Nanobody variants against a Streptomyces 4'-phosphopantetheinyl transferase

Target sequence: MKSAAAANEFITCRAAVRRILSEFLQVPTGSITIGRNPCPKCHSRQHGPPAIHRPATDRWISISHTTGLGLLAVSPFPVGVDVEAVRQVRTDELADTTTTPAERHALLAQPPGTARSTAFLRCWTRKEAVLKATGVGIGSDLNQLETRFWAPGPAHITTNATGTPTTWRVDTLPLPHPWIAALALPHHTPHAVTLQHH

Starting nanobody, numbered sequentially: QVQLQESGGGLVQAGGSLRLSCAGSGRTSSLSEMAWFRQAPGKEREFVSSINFILLTIVYRDSVKGRFTIARDNAANAVYLQMNSLKPEDTAVYYCAARERAFDFAYWGQGTQVTVSS

All structures and binding outcomes here are computational estimates, and none has been measured.

The binder's CDR2 residue Val59 rests against the target's Thr66 and Thr67. What is the expected affinity change for Val59→Leu?

Result: A large predicted increase, making this the current lead. The binder shifts, and Leu59 meets the target's Thr67, Ala85 and Arg87, probably helped by its longer reach. The binder's Phe47 also gains contact with target Thr67, and its Asp104 with target Ile63.

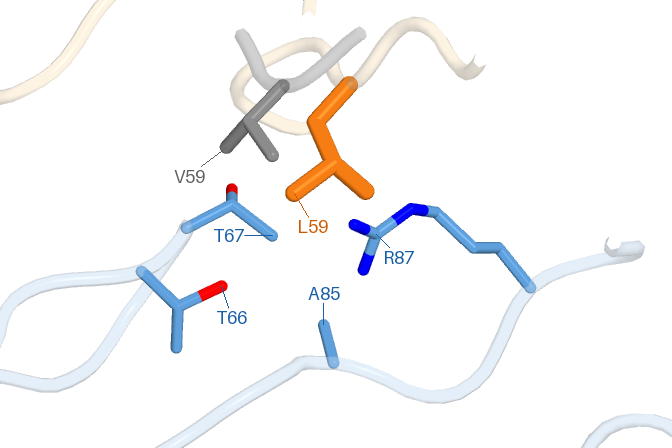
Val59→Leu, with the old side chain gray, the new one orange, and target residues Thr66, Thr67, Ala85 and Arg87 blue. Dashes in these pictures mark polar contacts in a single prediction; only those that persist from model to model count as bonds in the text.

Arg101, in the binder's CDR3, lies against the target's Glu128. Arg101→Leu: keep or toss, binding-wise?

Result: Keep; predicted binding improves, and this becomes the current lead. Leu101 touches the target's Trp124, Glu128 and Leu142, suggesting that this partly greasy site favors hydrocarbon over charge. Binder Phe47 also reaches target Thr66.

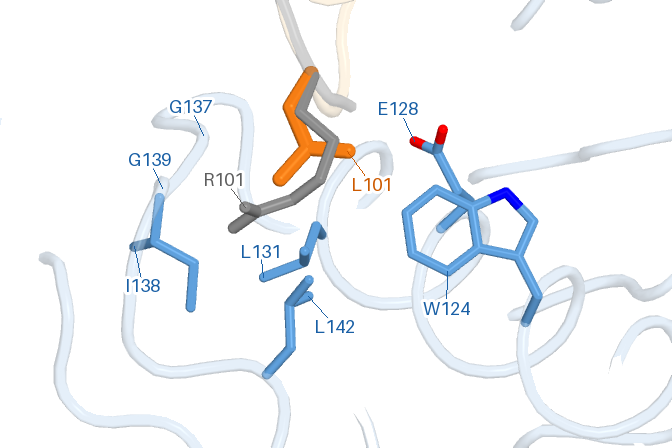
Arg101→Leu near target Trp124, Glu128 and Leu142.

The binder's CDR2 residue Leu55 sits against the target's helical Phe120 and Trp124. Does Leu55→Glu bring about stronger binding than the current lead's?

Result: No, predicted binding weakens sharply. No reliable complex emerges, plausibly because burying a carboxylate against aromatic rings is costly.

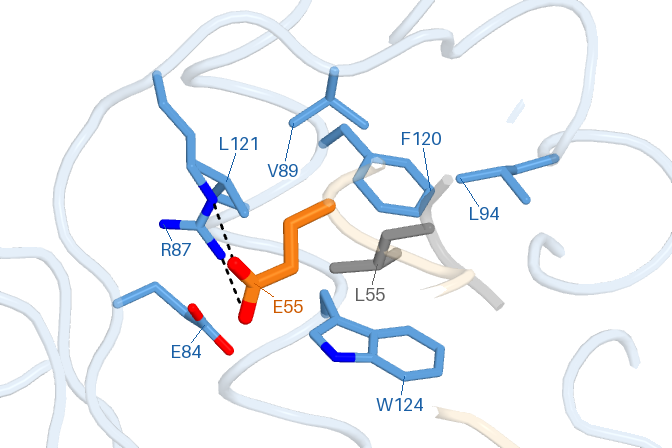
Leu55→Glu near target Phe120 and Trp124.

Binder Leu59 contacts the target's Thr67, Ala85 and Arg87. Does Leu59→Val give better affinity than the current lead has?

Result: No, much poorer predicted affinity. Valine keeps the target's Thr67 and Arg87 but misses Ala85, while binder Phe47 loses target Thr66 and Thr67. Leucine's extra length seems to support this whole patch.

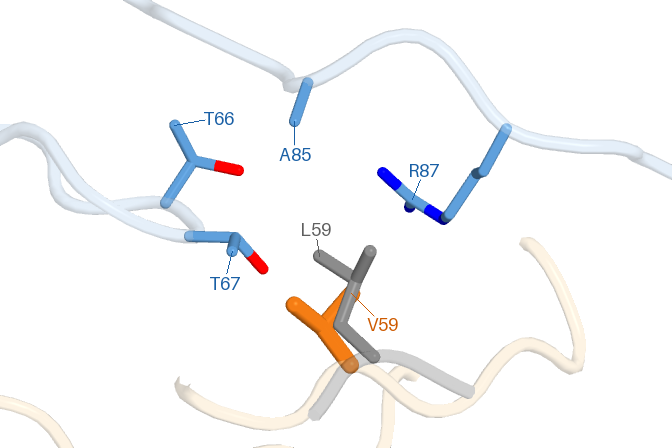
Leu59→Val near target Thr67, Ala85 and Arg87.

Asp104, in the binder's CDR3, touches Ile63 on a target strand. In terms of binding, is Asp104→Pro an improvement or a regression?

Result: A large predicted regression, with no dependable binding arrangement. Proline removes a charged, hydrogen-bonding group and restricts the backbone; either change could matter.

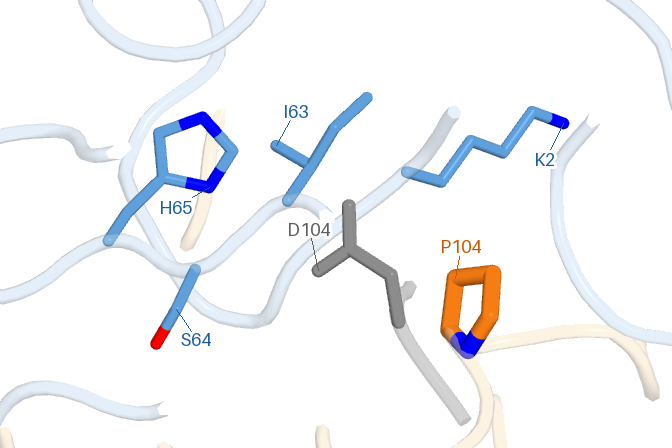
Asp104→Pro near target Ile63 and His65.

Binder Leu101 nestles against the target's Trp124, Glu128 and Leu142. What is the expected affinity change for Leu101→Ala?

Result: A large predicted decrease. Ala101 touches only the target's Ile138, and its methyl group is probably too small to fill the site. A new contact between binder Glu100 and target His47 does not compensate.

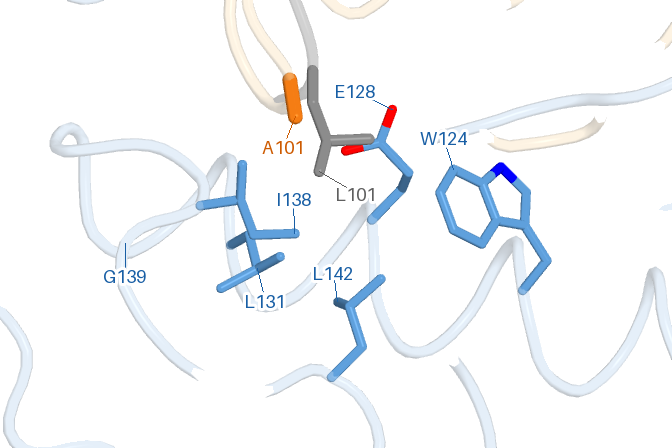
Leu101→Ala near target Trp124, Ile138 and Leu142.

The binder's CDR3 residue Arg99 forms a salt bridge with target Glu128, close to the target's similarly charged Lys132. Arg99→Tyr: keep or toss?

Result: Toss; predicted binding worsens greatly, and the model cannot place the binder with confidence. The salt bridge, which tyrosine cannot form, likely outweighs any repulsion from Lys132.

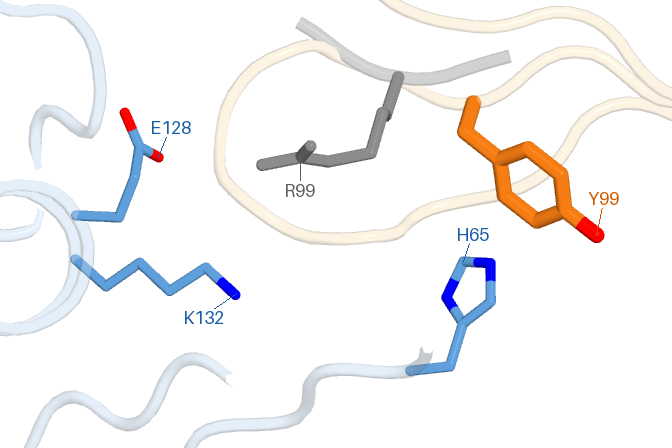
Arg99→Tyr near target Glu128 and Lys132.

Binder Leu59 lies against the target's Thr67, Ala85 and Arg87. Does Leu59→Arg bring about stronger binding?

Result: No, predicted binding weakens greatly. Arg59 pairs with target Glu84 but brings positive charge near target Arg87. The binder shifts, gaining contacts with the target's Leu94 and His47 while losing Phe47's packing and the salt bridge from its Glu44 to target Arg19. The new ion pair apparently cannot repay that disruption.

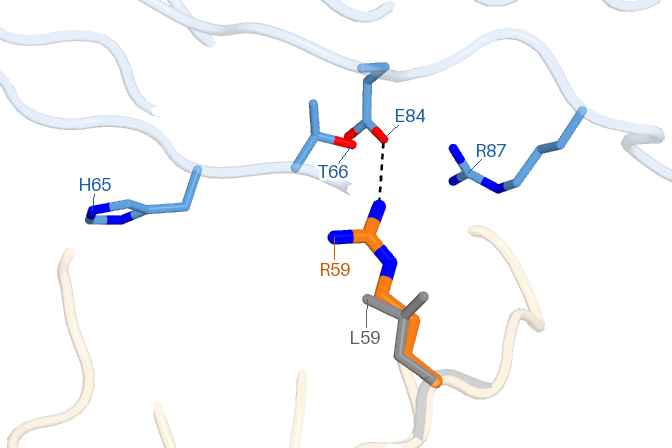
Leu59→Arg near target Glu84 and Arg87, with the old binder laid onto the new pose.

Binder Asp104 rests on the target's Ile63. Does Asp104→Tyr give better affinity than the current lead has?

Result: No, far poorer predicted affinity, and no trustworthy complex. Since proline also fares badly, aspartate's small size or charge may matter, though the Ile63 contact alone does not explain it.

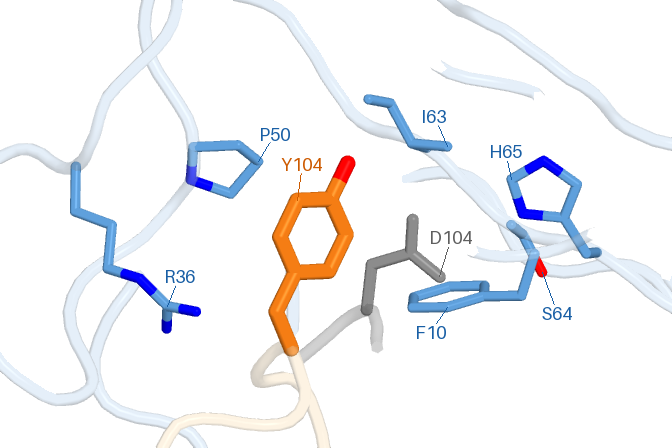
Asp104→Tyr near target Arg36, Ile63 and His65.

The binder's CDR3 residue Ala102 touches target Leu131, and its backbone hydrogen-bonds to target Glu128. Is Ala102→Ile an improvement or a regression?

Result: A large predicted regression, leaving the binder's position uncertain. With the backbone so close to the target helix, there may be no room for a branched side chain.

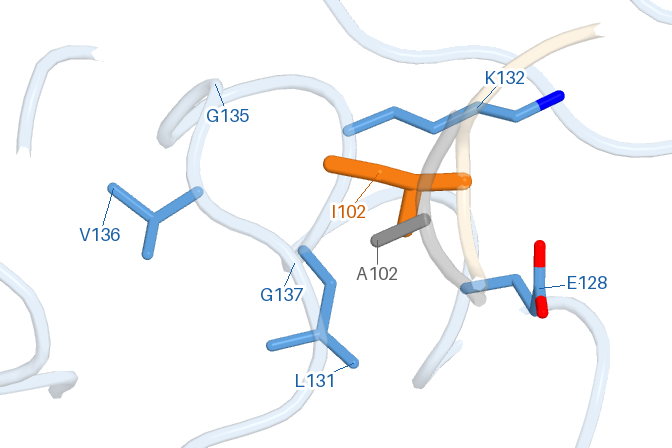
Ala102→Ile near target Glu128, Leu131 and Lys132.

Binder Leu59 spans the target's Thr67, Ala85 and Arg87. What affinity change is expected for Leu59→Thr?

Result: A predicted decrease. Thr59 retains only target Arg87, and binder Phe47 loses target Thr66. Like valine, threonine appears too short to cover the patch.

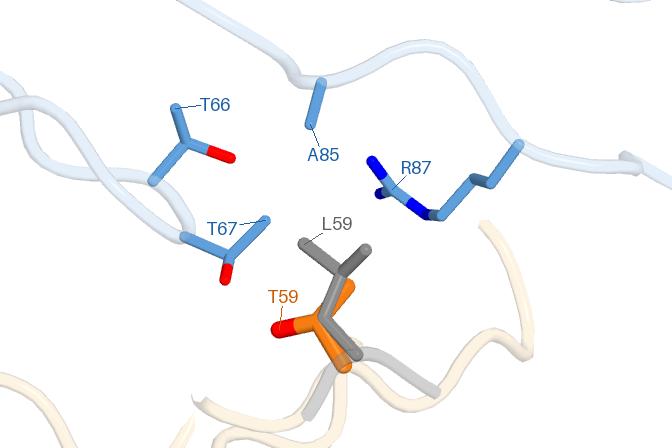
Leu59→Thr near target Thr67, Ala85 and Arg87.

Binder Leu55 contacts the target's Phe120 and Trp124, while binder Leu101 contacts its Trp124, Glu128 and Leu142. Leu55→Phe with Leu101→Lys: keep or toss?

Result: Toss; predicted binding worsens greatly, with no convincing complex. Added bulk at 55 or added charge at 101 could disturb packing around target Trp124, but this variant cannot separate them.

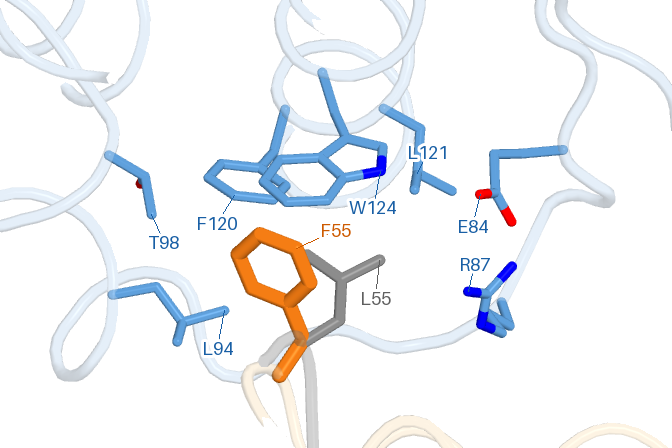
Leu55→Phe near target Phe120 and Trp124, with the variant laid onto the earlier design's pose.

Binder Leu101 sits among the target's Trp124, Glu128 and Leu142. Does Leu101→Tyr bring about stronger binding?

Result: No, predicted binding is much weaker, and no reliable pose is found. Alongside arginine and alanine, this suggests that the site prefers a medium-sized aliphatic side chain.

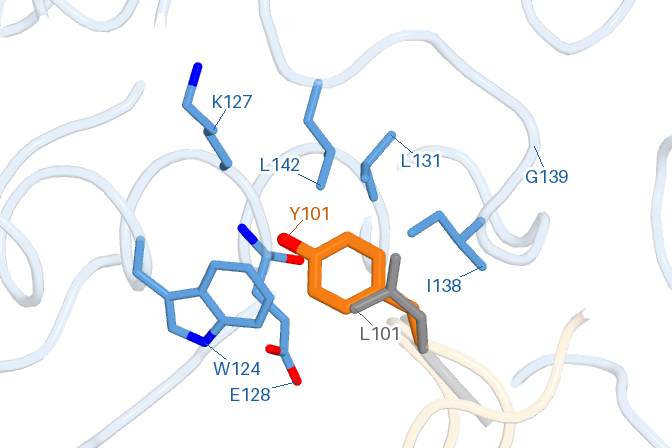
Leu101→Tyr near target Trp124, Glu128 and Leu142.

The binder's CDR3 residue Phe103 lies across the target's His47, Gly48, Pro49, Gly135, Val136 and Gly137. Does Phe103→Gly give better affinity than the current lead has?

Result: Yes, better predicted affinity, and this becomes the current lead. Gly103 only grazes the target's Glu128 and Lys132, so contacts do not explain the gain. Glycine may relieve crowding or let the loop bend more comfortably.

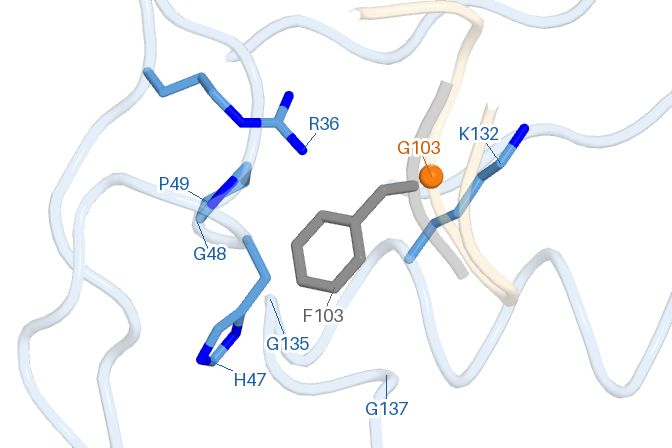
Phe103→Gly near target His47, Pro49, Lys132 and Gly137.

Binder Leu55 leans on the target's Phe120 and Trp124. Is Leu55→Phe on its own an improvement or a regression?

Result: A large predicted regression, without a credible complex. Phenylalanine harms this lead even without the lysine edit, suggesting that the site needs leucine's shape as well as its greasiness.

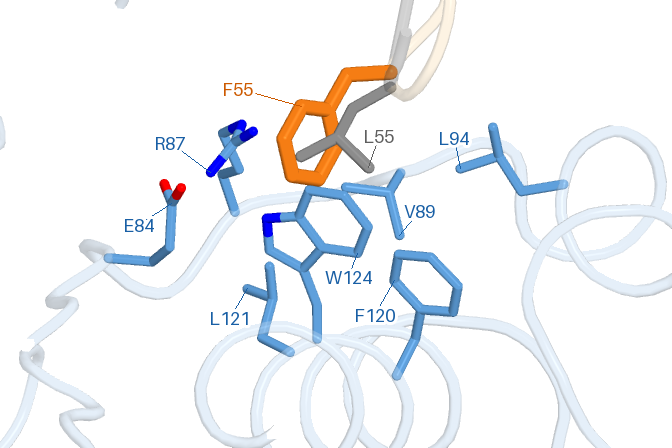
Leu55→Phe near target Leu94, Phe120 and Trp124.

In the binder's CDR2, Leu56 only brushes target Glu93, and Ile58 only brushes target Arg87. What is the expected affinity change for Leu56→Arg with Ile58→Trp?

Result: A predicted increase, and both edits join the current lead. Arg56 forms a salt bridge with target Glu93, while Trp58 still makes little contact. Binder Asp104 trades a hydrogen bond to target His65 for a salt bridge with target Arg36 and contact with Pro50. The new charge pairs may help, but neither edit can be credited alone.

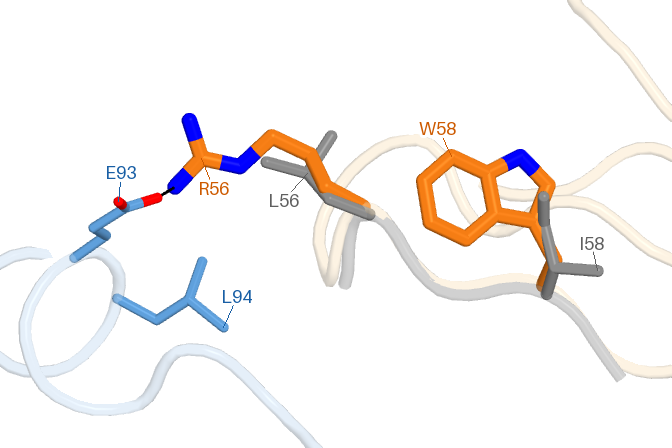
Leu56→Arg and Ile58→Trp, with target Glu93 and Leu94.

Binder Leu55 presses against the target's Phe120 and Trp124. Leu55→Thr: keep or toss?

Result: Toss; predicted binding worsens greatly. Thr55 still touches both rings, and the binder's Arg56 and Leu101 even gain contacts, so the contacts do not account for the loss. A smaller, more polar side chain may cover the rings less well.

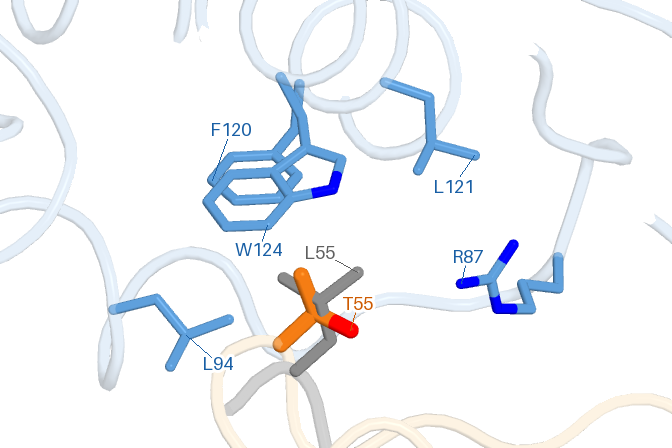
Leu55→Thr near target Phe120 and Trp124.

The best design overall carries Leu56→Arg, Ile58→Trp, Val59→Leu, Arg101→Leu and Phe103→Gly. It has a confidently modelled interface and is predicted to bind far better than the starting nanobody.

Final sequence: QVQLQESGGGLVQAGGSLRLSCAGSGRTSSLSEMAWFRQAPGKEREFVSSINFILRTWLYRDSVKGRFTIARDNAANAVYLQMNSLKPEDTAVYYCAARELAGDFAYWGQGTQVTVSS

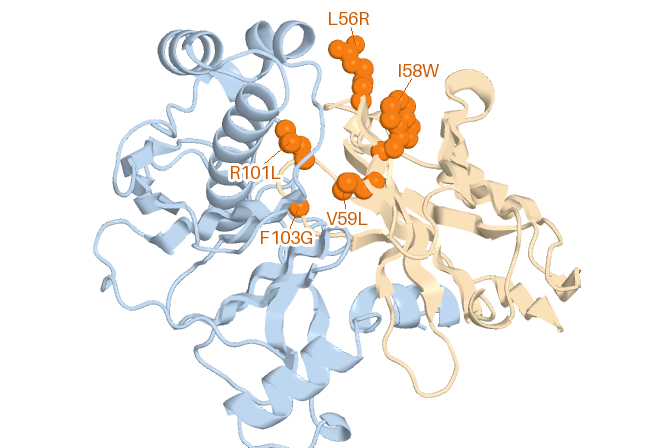
The final complex, with the target pale blue, the binder pale orange and the side chains that differ from the start as orange spheres.

The predictions favor three well-fitted leucines on the binder: 55 against the target's Phe120 and Trp124, 101 against its Trp124 and Leu142, and 59 across its Thr67, Ala85 and Arg87. Around them, they favor complementary charges, with binder Arg99 facing target Glu128 and binder Asp104 facing target Arg36. Binder Arg56 opposite target Glu93 also looks useful, though it is tested only together with Trp58. In CDR3, small residues are preferred at 102 and 103, namely alanine and glycine.

The predictions argue against making those leucines shorter or charged, placing aromatic rings at 55 or 101, adding bulk at 102, putting tyrosine at 99, and putting tyrosine or proline at 104. On this target, modelled binding appears to depend more on how well a side chain fits than on how many neighbors it touches.